Substitutions in a minibinder against quinol monooxygenase YgiN

The target was quinol monooxygenase YgiN from Paracidovorax valerianellae, possibly a single domain of it.

Target sequence: MPLPMTMTAAHVLISFTARPEAATTFQALMAQVRHDLPAVPGCRSVRVFTQHDDPCKVTLLETWASVAAHQAHIAQVVSSGAWDALAAHLSEAPESRYLNEMAD

Starting minibinder: QLHYSDKFPPMGVMLRHILEQLEKLKTAPLSPAEKRGLAAKIDEMARIAVRLLRNSLKKASPEDRPDVERMLRDAEKAYRAFREYAERNVN

Here is the predicted structure of the unmutated complex.
């Protein structure tokens, strides 16, 4: 029986905090990410949320074919320079959690 | 291999990439213009990493603090190594 993490979908909750002066621009970038991410190999879905009481906070809920697919995406984002461009808008390191979906 | 929690995946990948690019700067057959371009990219990446990690440390929970501190120390060490090399070897 294969290990569940390597053979099952990966669900990732990711929290970003933009610098106050970059909040509007960062939300526009996240709208573009919402549009583009589904085309990335291994991405199954993405939902993007703004926080009710803080325009600097944006949260993504992503589903990937596997943890490995998500990690490959992170590596590509960093090596391509896209991460640097995104990170320049942030006030702190983003935080993420891998989640398991509860079965019926 | 660095032992970082899964909570900060892009930061760990970023730090590994910075070190790989610094090794490329030191060893690859680059023209002077290519060296300047790569050094500028490393400088930008390392400055961003240090800034983000310093700010994260200010807010880190006790549970996360050891990992954030280690990432920050590694980022600062990489930046110092880069600056020392670049000052001597890149115009």
């Amino acid at each position: 029986m294969p290990l569940p993490m390597t053979m099952t979908a990966a669900h990732v909750l990711i929290s970003f905090t933009a610098r106050p002066e970059a909040a509007t621009t960062f939300q526009a970038l996240m709208a573009q990410v919402r549009h583009d991410l589904p085309a990335v190999p291994g991405c199954r879905s993405v939902r993007v949320f703004t926080q009710h009481d803080d325009p600097c906070k944006v949260t993504l809920l992503e589903t990937w074919a596997s943890v490995a697919a998500h990690q490959a995406h992170i590596a590509q984002v960093v090596s391509s320079g896209a991460w640097d461009a995104l990170a320049a808008h942030l006030s702190e390191a983003p935080e993420s959690r891998y989640l398991n979906e509860m079965a019926d | 291999q660095l032992h970082y929690s899964d909570k900060f995946p892009p930061m760990g990948v970023m730090l590994r990439h910075i070190l790989e690019q610094l090794e490329k700067l030191k060893t690859a057959p680059l023209s002077p213009a290519e060296k300047r371009g790569l050094a500028a990219k490393i400088d930008e990446m390392a400055r961003i990493a240090v800034r983000l990690l310093r700010n994260s440390l200010k807010k880190a929970s006790p549970e996360d603090r050891p990992d954030v501190e280690r990432m920050l120390r590694d980022a600062e060490k990489a930046y110092r190594a880069f600056r020392e090399y670049a000052e001597r070897n890149v115009n």

All structures and binding outcomes here were computed, and none was measured.

Round 1 tested F8V, which was predicted to perform worse against the target than the starting design. F8, in the loop before the binder's first helix, had rested against target E95. Valine only grazed target A93, P94 and S96, so it was probably too short to replace the ring. The starting sequence remained the working design.

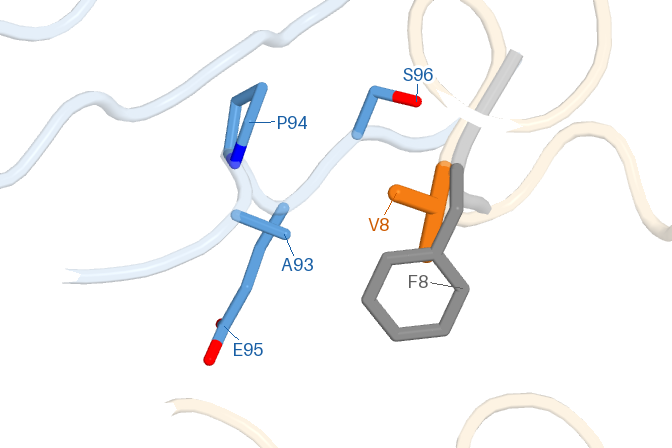
F8V near target A93, P94, E95 and S96, with the old side chain in gray, the new one in orange and the target's residues in blue. Throughout, dashed lines are the polar contacts of just the one model drawn; the discussion ignores those that don't recur across predictions.

In round 2, K59M sharply decreased the binder's predicted affinity. The lysine, in the second helix, had lain against target E92 and formed a salt bridge with it. Methionine is similar in length but uncharged, and it hardly reached E92. Binder K7 gained a contact with target R97, but the lost charge pair apparently mattered much more. K59 was kept.

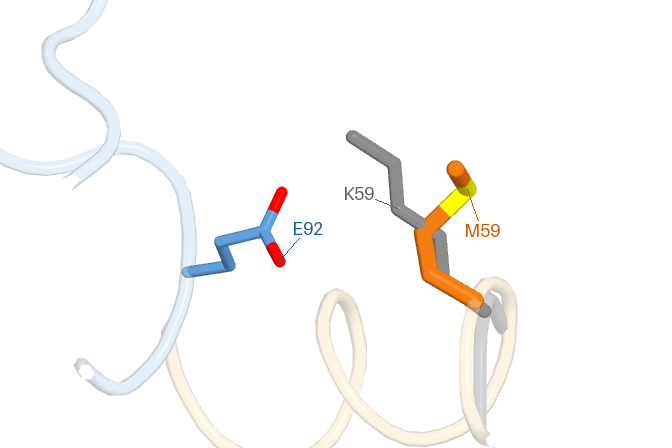
K59M beside target E92.

With I48Y, in round 3, the modelled binder held the target far less firmly. The second-helix isoleucine had fitted against target D84 and A87, whereas tyrosine met A88 instead. The long, rigid ring probably could not occupy the same space against the target helix. I48 stayed.

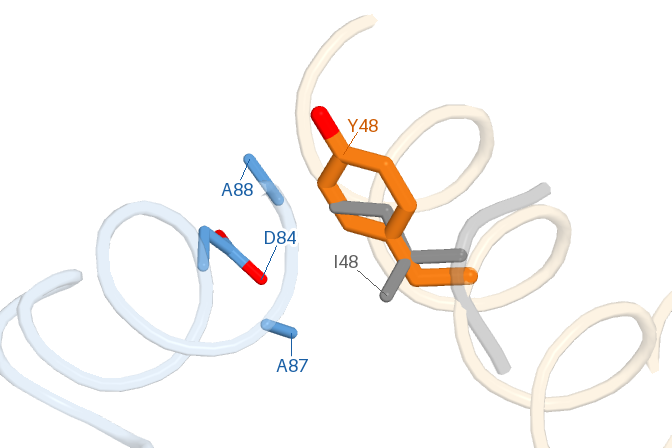
I48Y with target D84, A87 and A88.

For M45F, in round 4, the computed binding outlook was negative. Methionine in the second helix had touched target D84, and phenylalanine kept that contact while adding V78 and W83. The wider contact did not explain the loss, though a stiff ring may have fitted less comfortably than a flexible chain. The substitution was dropped.

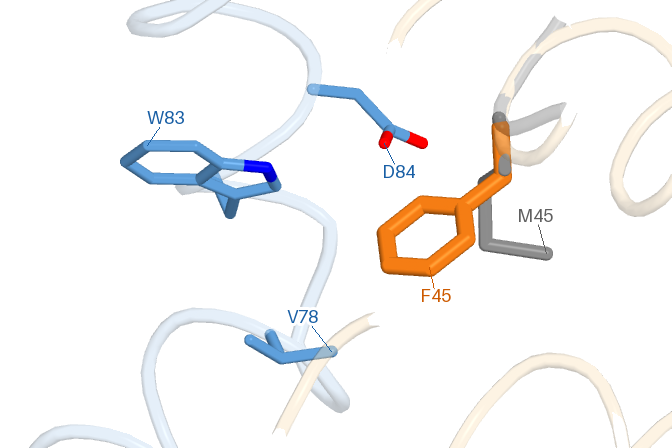
M45F with target V78, W83 and D84.

Round 5 combined K7F/M11Y/I48H/N55Y, and the variant was predicted to perform far worse than the working design. Beforehand, binder K7 and N55 had hydrogen-bonded to the backbone of target S96 and S91, respectively, while M11 touched target A93 and I48 touched D84 and A87. The variant could not be placed on the target with confidence, so its contacts were unknown. Adding so many rings may have crowded the interface, but no single substitution could be blamed, and none was kept.

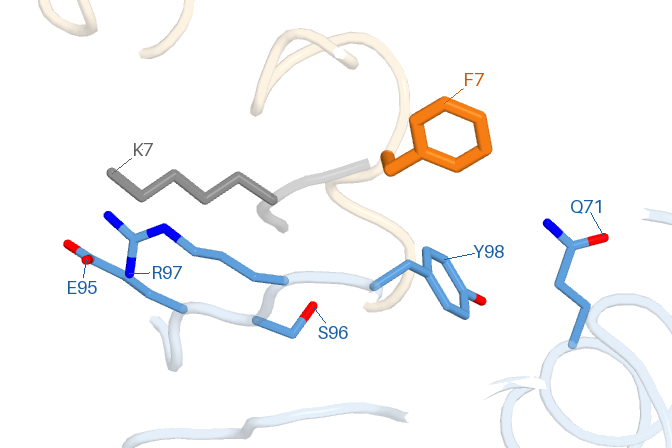
K7F, with the variant laid onto the earlier design's pose, near target Q71, E95, S96, R97 and Y98.

In round 6, F8Y increased the binder's predicted affinity. Tyrosine lay against target E95 just as phenylalanine had, so the contacts offered no clear reason for the gain. Its hydroxyl may have suited the polar surroundings while the ring preserved the packing that valine had lost. F8Y entered the working design.

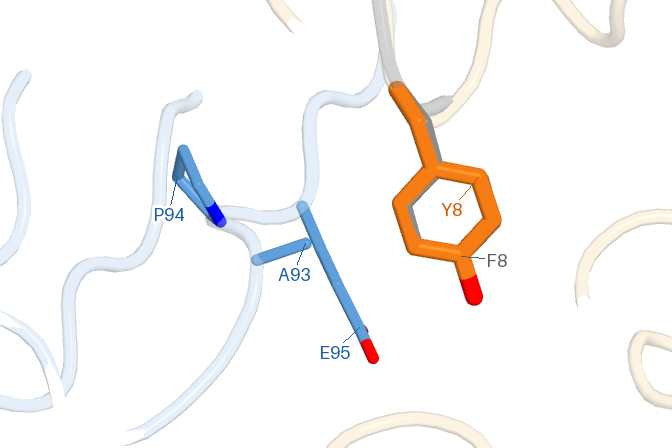
F8Y with target A93, P94 and E95.

With P9Q/M11N/M14L/M45R, in round 7, the binder was predicted to hold the target much less firmly. In the first helix, Q9 exchanged proline's packing against target I74 and S96 for hydrogen bonds to Q71 and Y98. N11 traded contact with target A93 for a hydrogen bond to the P94 backbone, and L14 stayed against target W83. In the second helix, R45 formed a salt bridge with target D84.

Binder D6 also gained a backbone hydrogen bond to target S96, but Y8, P10 and I48 lost their packing against target E95, W83 and D84, respectively. The new polar bonds seemingly did not make up for the disturbed fit. The set was discarded with the cause unassigned.

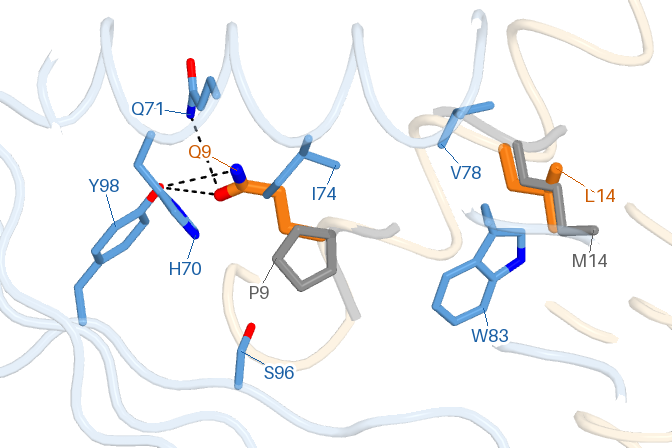
P9Q and M14L among target H70, Q71, I74, V78, W83, S96 and Y98.

Round 8 tried V13P/I48A/N55Q/K59R, for which the predicted outlook was strongly negative. P13 kept valine's contacts with target I74 and V78 but lost A75, and proline within a helix tends to distort it. A48 had no consistent contact with the target. Q55 still touched target S91 and E92 but lacked asparagine's hydrogen bond to the S91 backbone. R59 preserved the salt bridge to target E92 while coming near the like-charged target K57.

Elsewhere, binder K7 lost a salt bridge to target E95, while D6 and P10 gained contacts with target S96 and P94. Several of these changes could have contributed to the decline, and the working design stood.

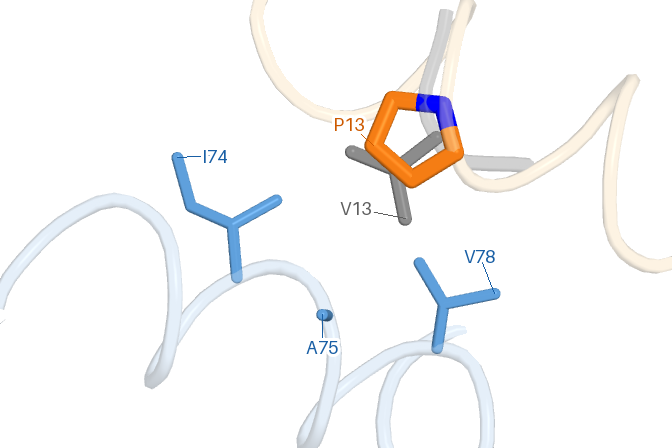
V13P with target I74, A75 and V78.

In round 9, the P10Q variant was predicted to perform better against the target than the working design. Near the start of the first helix, proline had touched target W83. Glutamine kept that contact and also reached target P94, and spanning the two plausibly accounted for the gain. It came even though binder R51 lost a hydrogen bond to the target A87 backbone. P10Q was carried forward with F8Y.

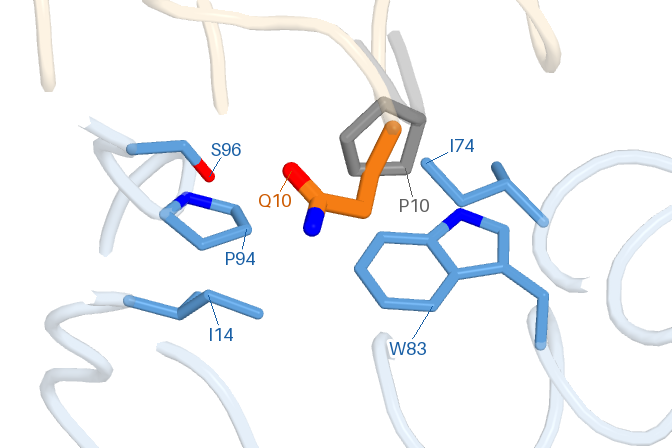
P10Q among target I14, I74, W83, P94 and S96.

K7R, in round 10, left the binder's predicted affinity about the same. The loop lysine had lain against target E95, near the like-charged R97, and paired its backbone with that of target S96. Arginine kept the pairing, formed a salt bridge with E95, added a hydrogen bond to the S96 backbone and leaned on R97. Repulsion from R97 may have offset the additions. K7 was retained.

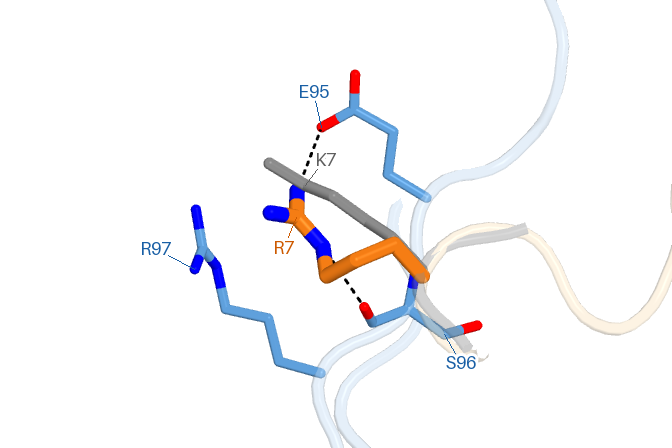
K7R with target E95, S96 and R97.

With V13A, in round 11, the modelled binder held the target about as firmly as before. The first-helix valine had contacted target I74, A75 and V78, while alanine only brushed I74 and V78. Binder K59 also lost its packing against target E92. Either valine's contacts contributed little or alanine's preference for helices compensated. V13 stayed.

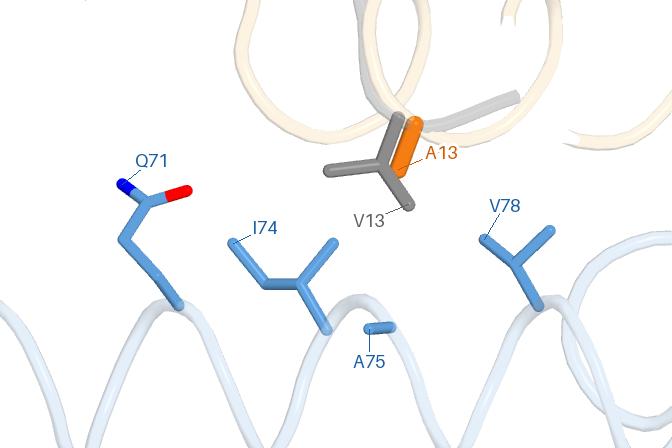
V13A with target Q71, I74, A75 and V78.

For D6P, in round 12, the computed outlook was neutral. Aspartate and proline both made only glancing contact with target S96 and Y98, which suggested that this loop side chain bore little of the interface. The working design was unchanged.

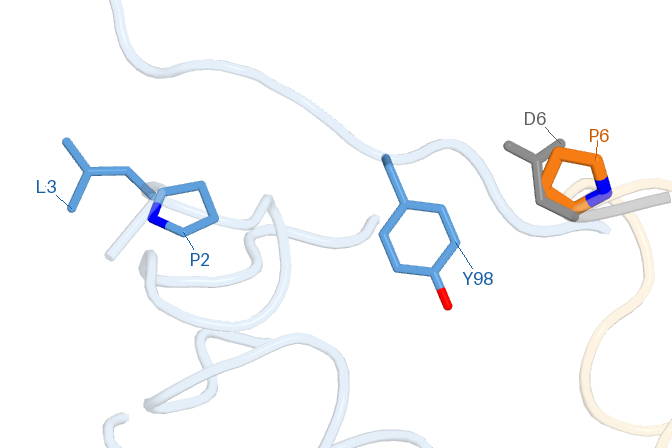
D6P near target P2, L3 and Y98.

Round 13 tested K7E, and the variant was predicted to perform worse than the working design. Glutamate kept the backbone pairing with target S96 and replaced the like-charge encounter with target R97 by a salt bridge, while binder Y8 gained a hydrogen bond to target E95. However, residue 7 no longer lay against E95. Since lysine and arginine both fared better, complementing E95 probably mattered more than complementing R97. K7 was kept.

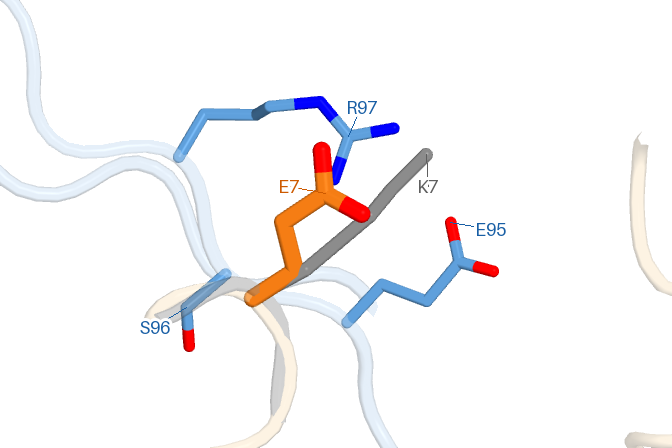
K7E with target E95, S96 and R97.

In round 14, K7Y/Y8H/Q10K/I48H greatly decreased the binder's predicted affinity. The original residues had covered target A93, E95 and S96 through binder positions 7 and 8, W83 and P94 through position 10, and D84 and A87 through position 48. No reliable arrangement of the new complex emerged. As in round 5, the set included an aromatic residue at 7 and histidine at 48, but neither was tested alone. It was not adopted.

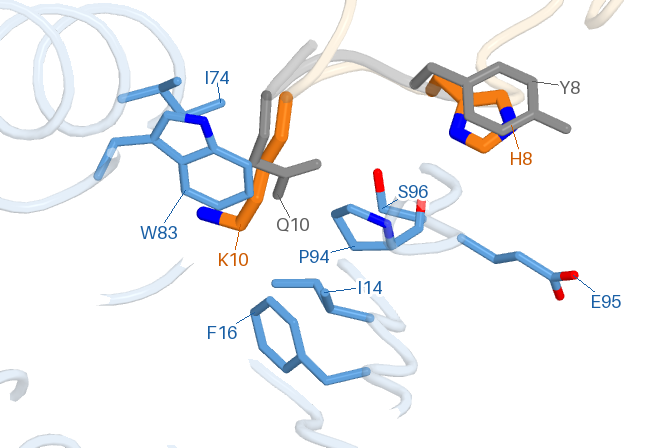
Q10K and Y8H among target I14, F16, I74, W83, P94, E95 and S96.

With S56T, in round 15, the binder was expected to hold the target about as firmly. Threonine preserved the second-helix serine's hydrogen bond to the target A93 backbone and added packing against that residue. Binder K7 no longer sat close to target R97, and K59 lost its packing against target E92. The shared hydroxyl was probably the useful feature, and S56 stayed.

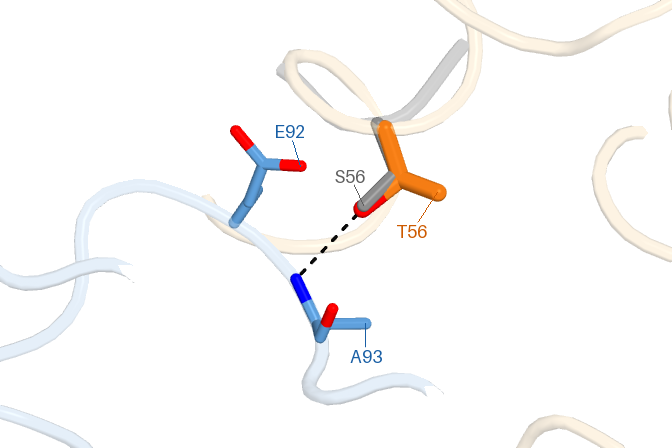
S56T with target E92 and A93.

For D6I, in round 16, the predicted outlook was neutral. Isoleucine settled against target Y98, which aspartate had only skimmed. As with proline, the side chain at this position seemed to matter little, and the substitution was not kept.

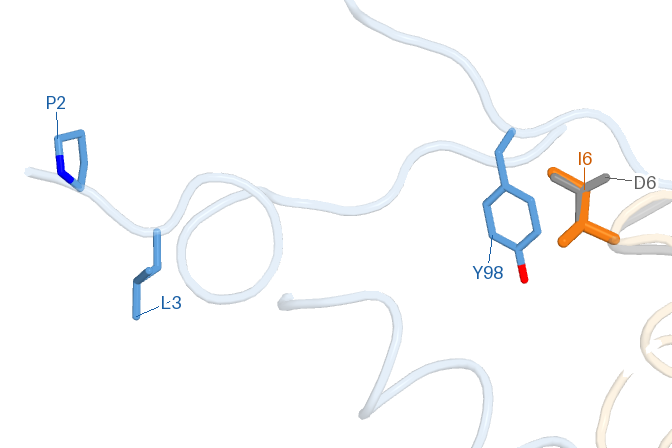
D6I near target P2, L3 and Y98.

Round 17 combined D6P/P9Q/M14W/H17Y, and the variant was predicted to perform better against the target than the working design. P6 formed a backbone hydrogen bond to target S96. Q9 gave up proline's contact with S96 but stayed against target I74, lay against Y98 and hydrogen-bonded to Q71 and Y98. Where methionine had touched only target W83, W14 spread across V78, W83 and A87 and hydrogen-bonded to D84. Y17 kept histidine's contacts with target V78 and S79.

Binder M11 additionally reached target P94, while V13 lost target A75 and R51 lost a hydrogen bond to the target A88 backbone. Tryptophan suited this patch chemically, with a broad ring for the nonpolar residues and an NH for the aspartate. Still, no substitution could take the credit: D6P alone had been neutral, and P9Q had also appeared in the unfavorable set of round 7. All four joined the working design.

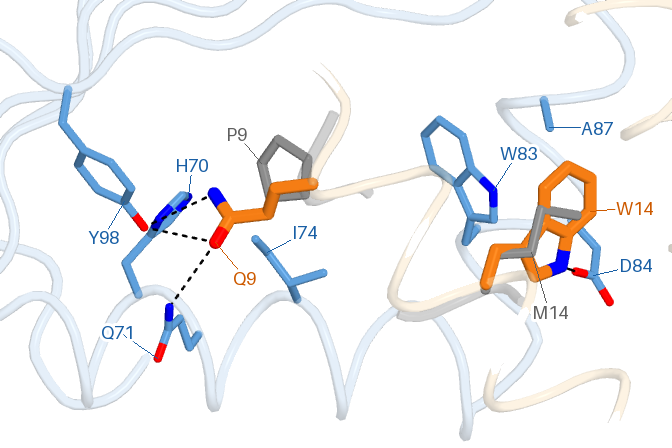
P9Q and M14W among target H70, Q71, I74, W83, D84, A87 and Y98.

In round 18, Q10F did not appreciably alter the binder's predicted affinity. Phenylalanine kept glutamine's contacts with target W83 and P94 and added target I14 and I74, while binder Q9 gained a hydrogen bond to target S96. Spanning W83 and P94, which both side chains did, appeared to matter more than extra nonpolar contact. Q10 was retained.

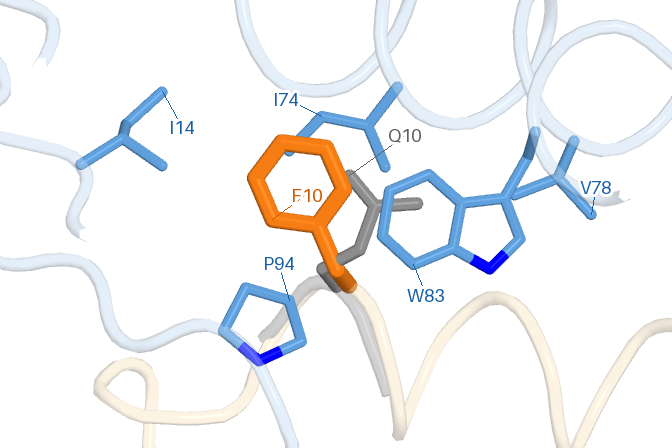
Q10F among target I14, I74, V78, W83 and P94.

The best design overall came from round 17 and carried D6P/F8Y/P9Q/P10Q/M14W/H17Y. It was predicted to bind far better than the starting design, with a confidently modelled interface.

Final minibinder: QLHYSPKYQQMGVWLRYILEQLEKLKTAPLSPAEKRGLAAKIDEMARIAVRLLRNSLKKASPEDRPDVERMLRDAEKAYRAFREYAERNVN

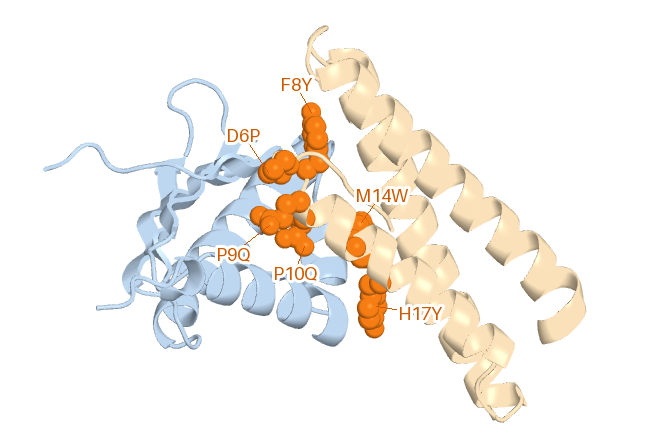
The whole final complex, with the target in pale blue, the binder in pale orange and the side chains that differ from the start as orange spheres.

Along the target strand at E95 and S96, the predictions favored backbone pairing from a binder loop with lysine or arginine at 7 and an aromatic ring, preferably tyrosine, at 8. In the first helix they favored a side chain at 10 that spanned target W83 and P94, either glutamine or phenylalanine. Q9, W14 and Y17 were favored as a group with P6, with Q9 bonding to target Q71 and Y98 and W14 covering the patch around W83.

In the second helix, the predictions favored keeping a positive charge at 59 for target E92, isoleucine at 48 against target A87 and methionine at 45 beside target D84. The best design also bonded to the backbone of the target's L90 to A93 loop through R51, N55 and S56, and threonine served as well at 56. Binder position 6 tolerated varied side chains, and 13 tolerated alanine. The predictions argued against valine at 8, glutamate at 7, removing the charge at 59, and placing phenylalanine at 45 or tyrosine at 48. Extra contacts alone did not reliably improve predicted binding.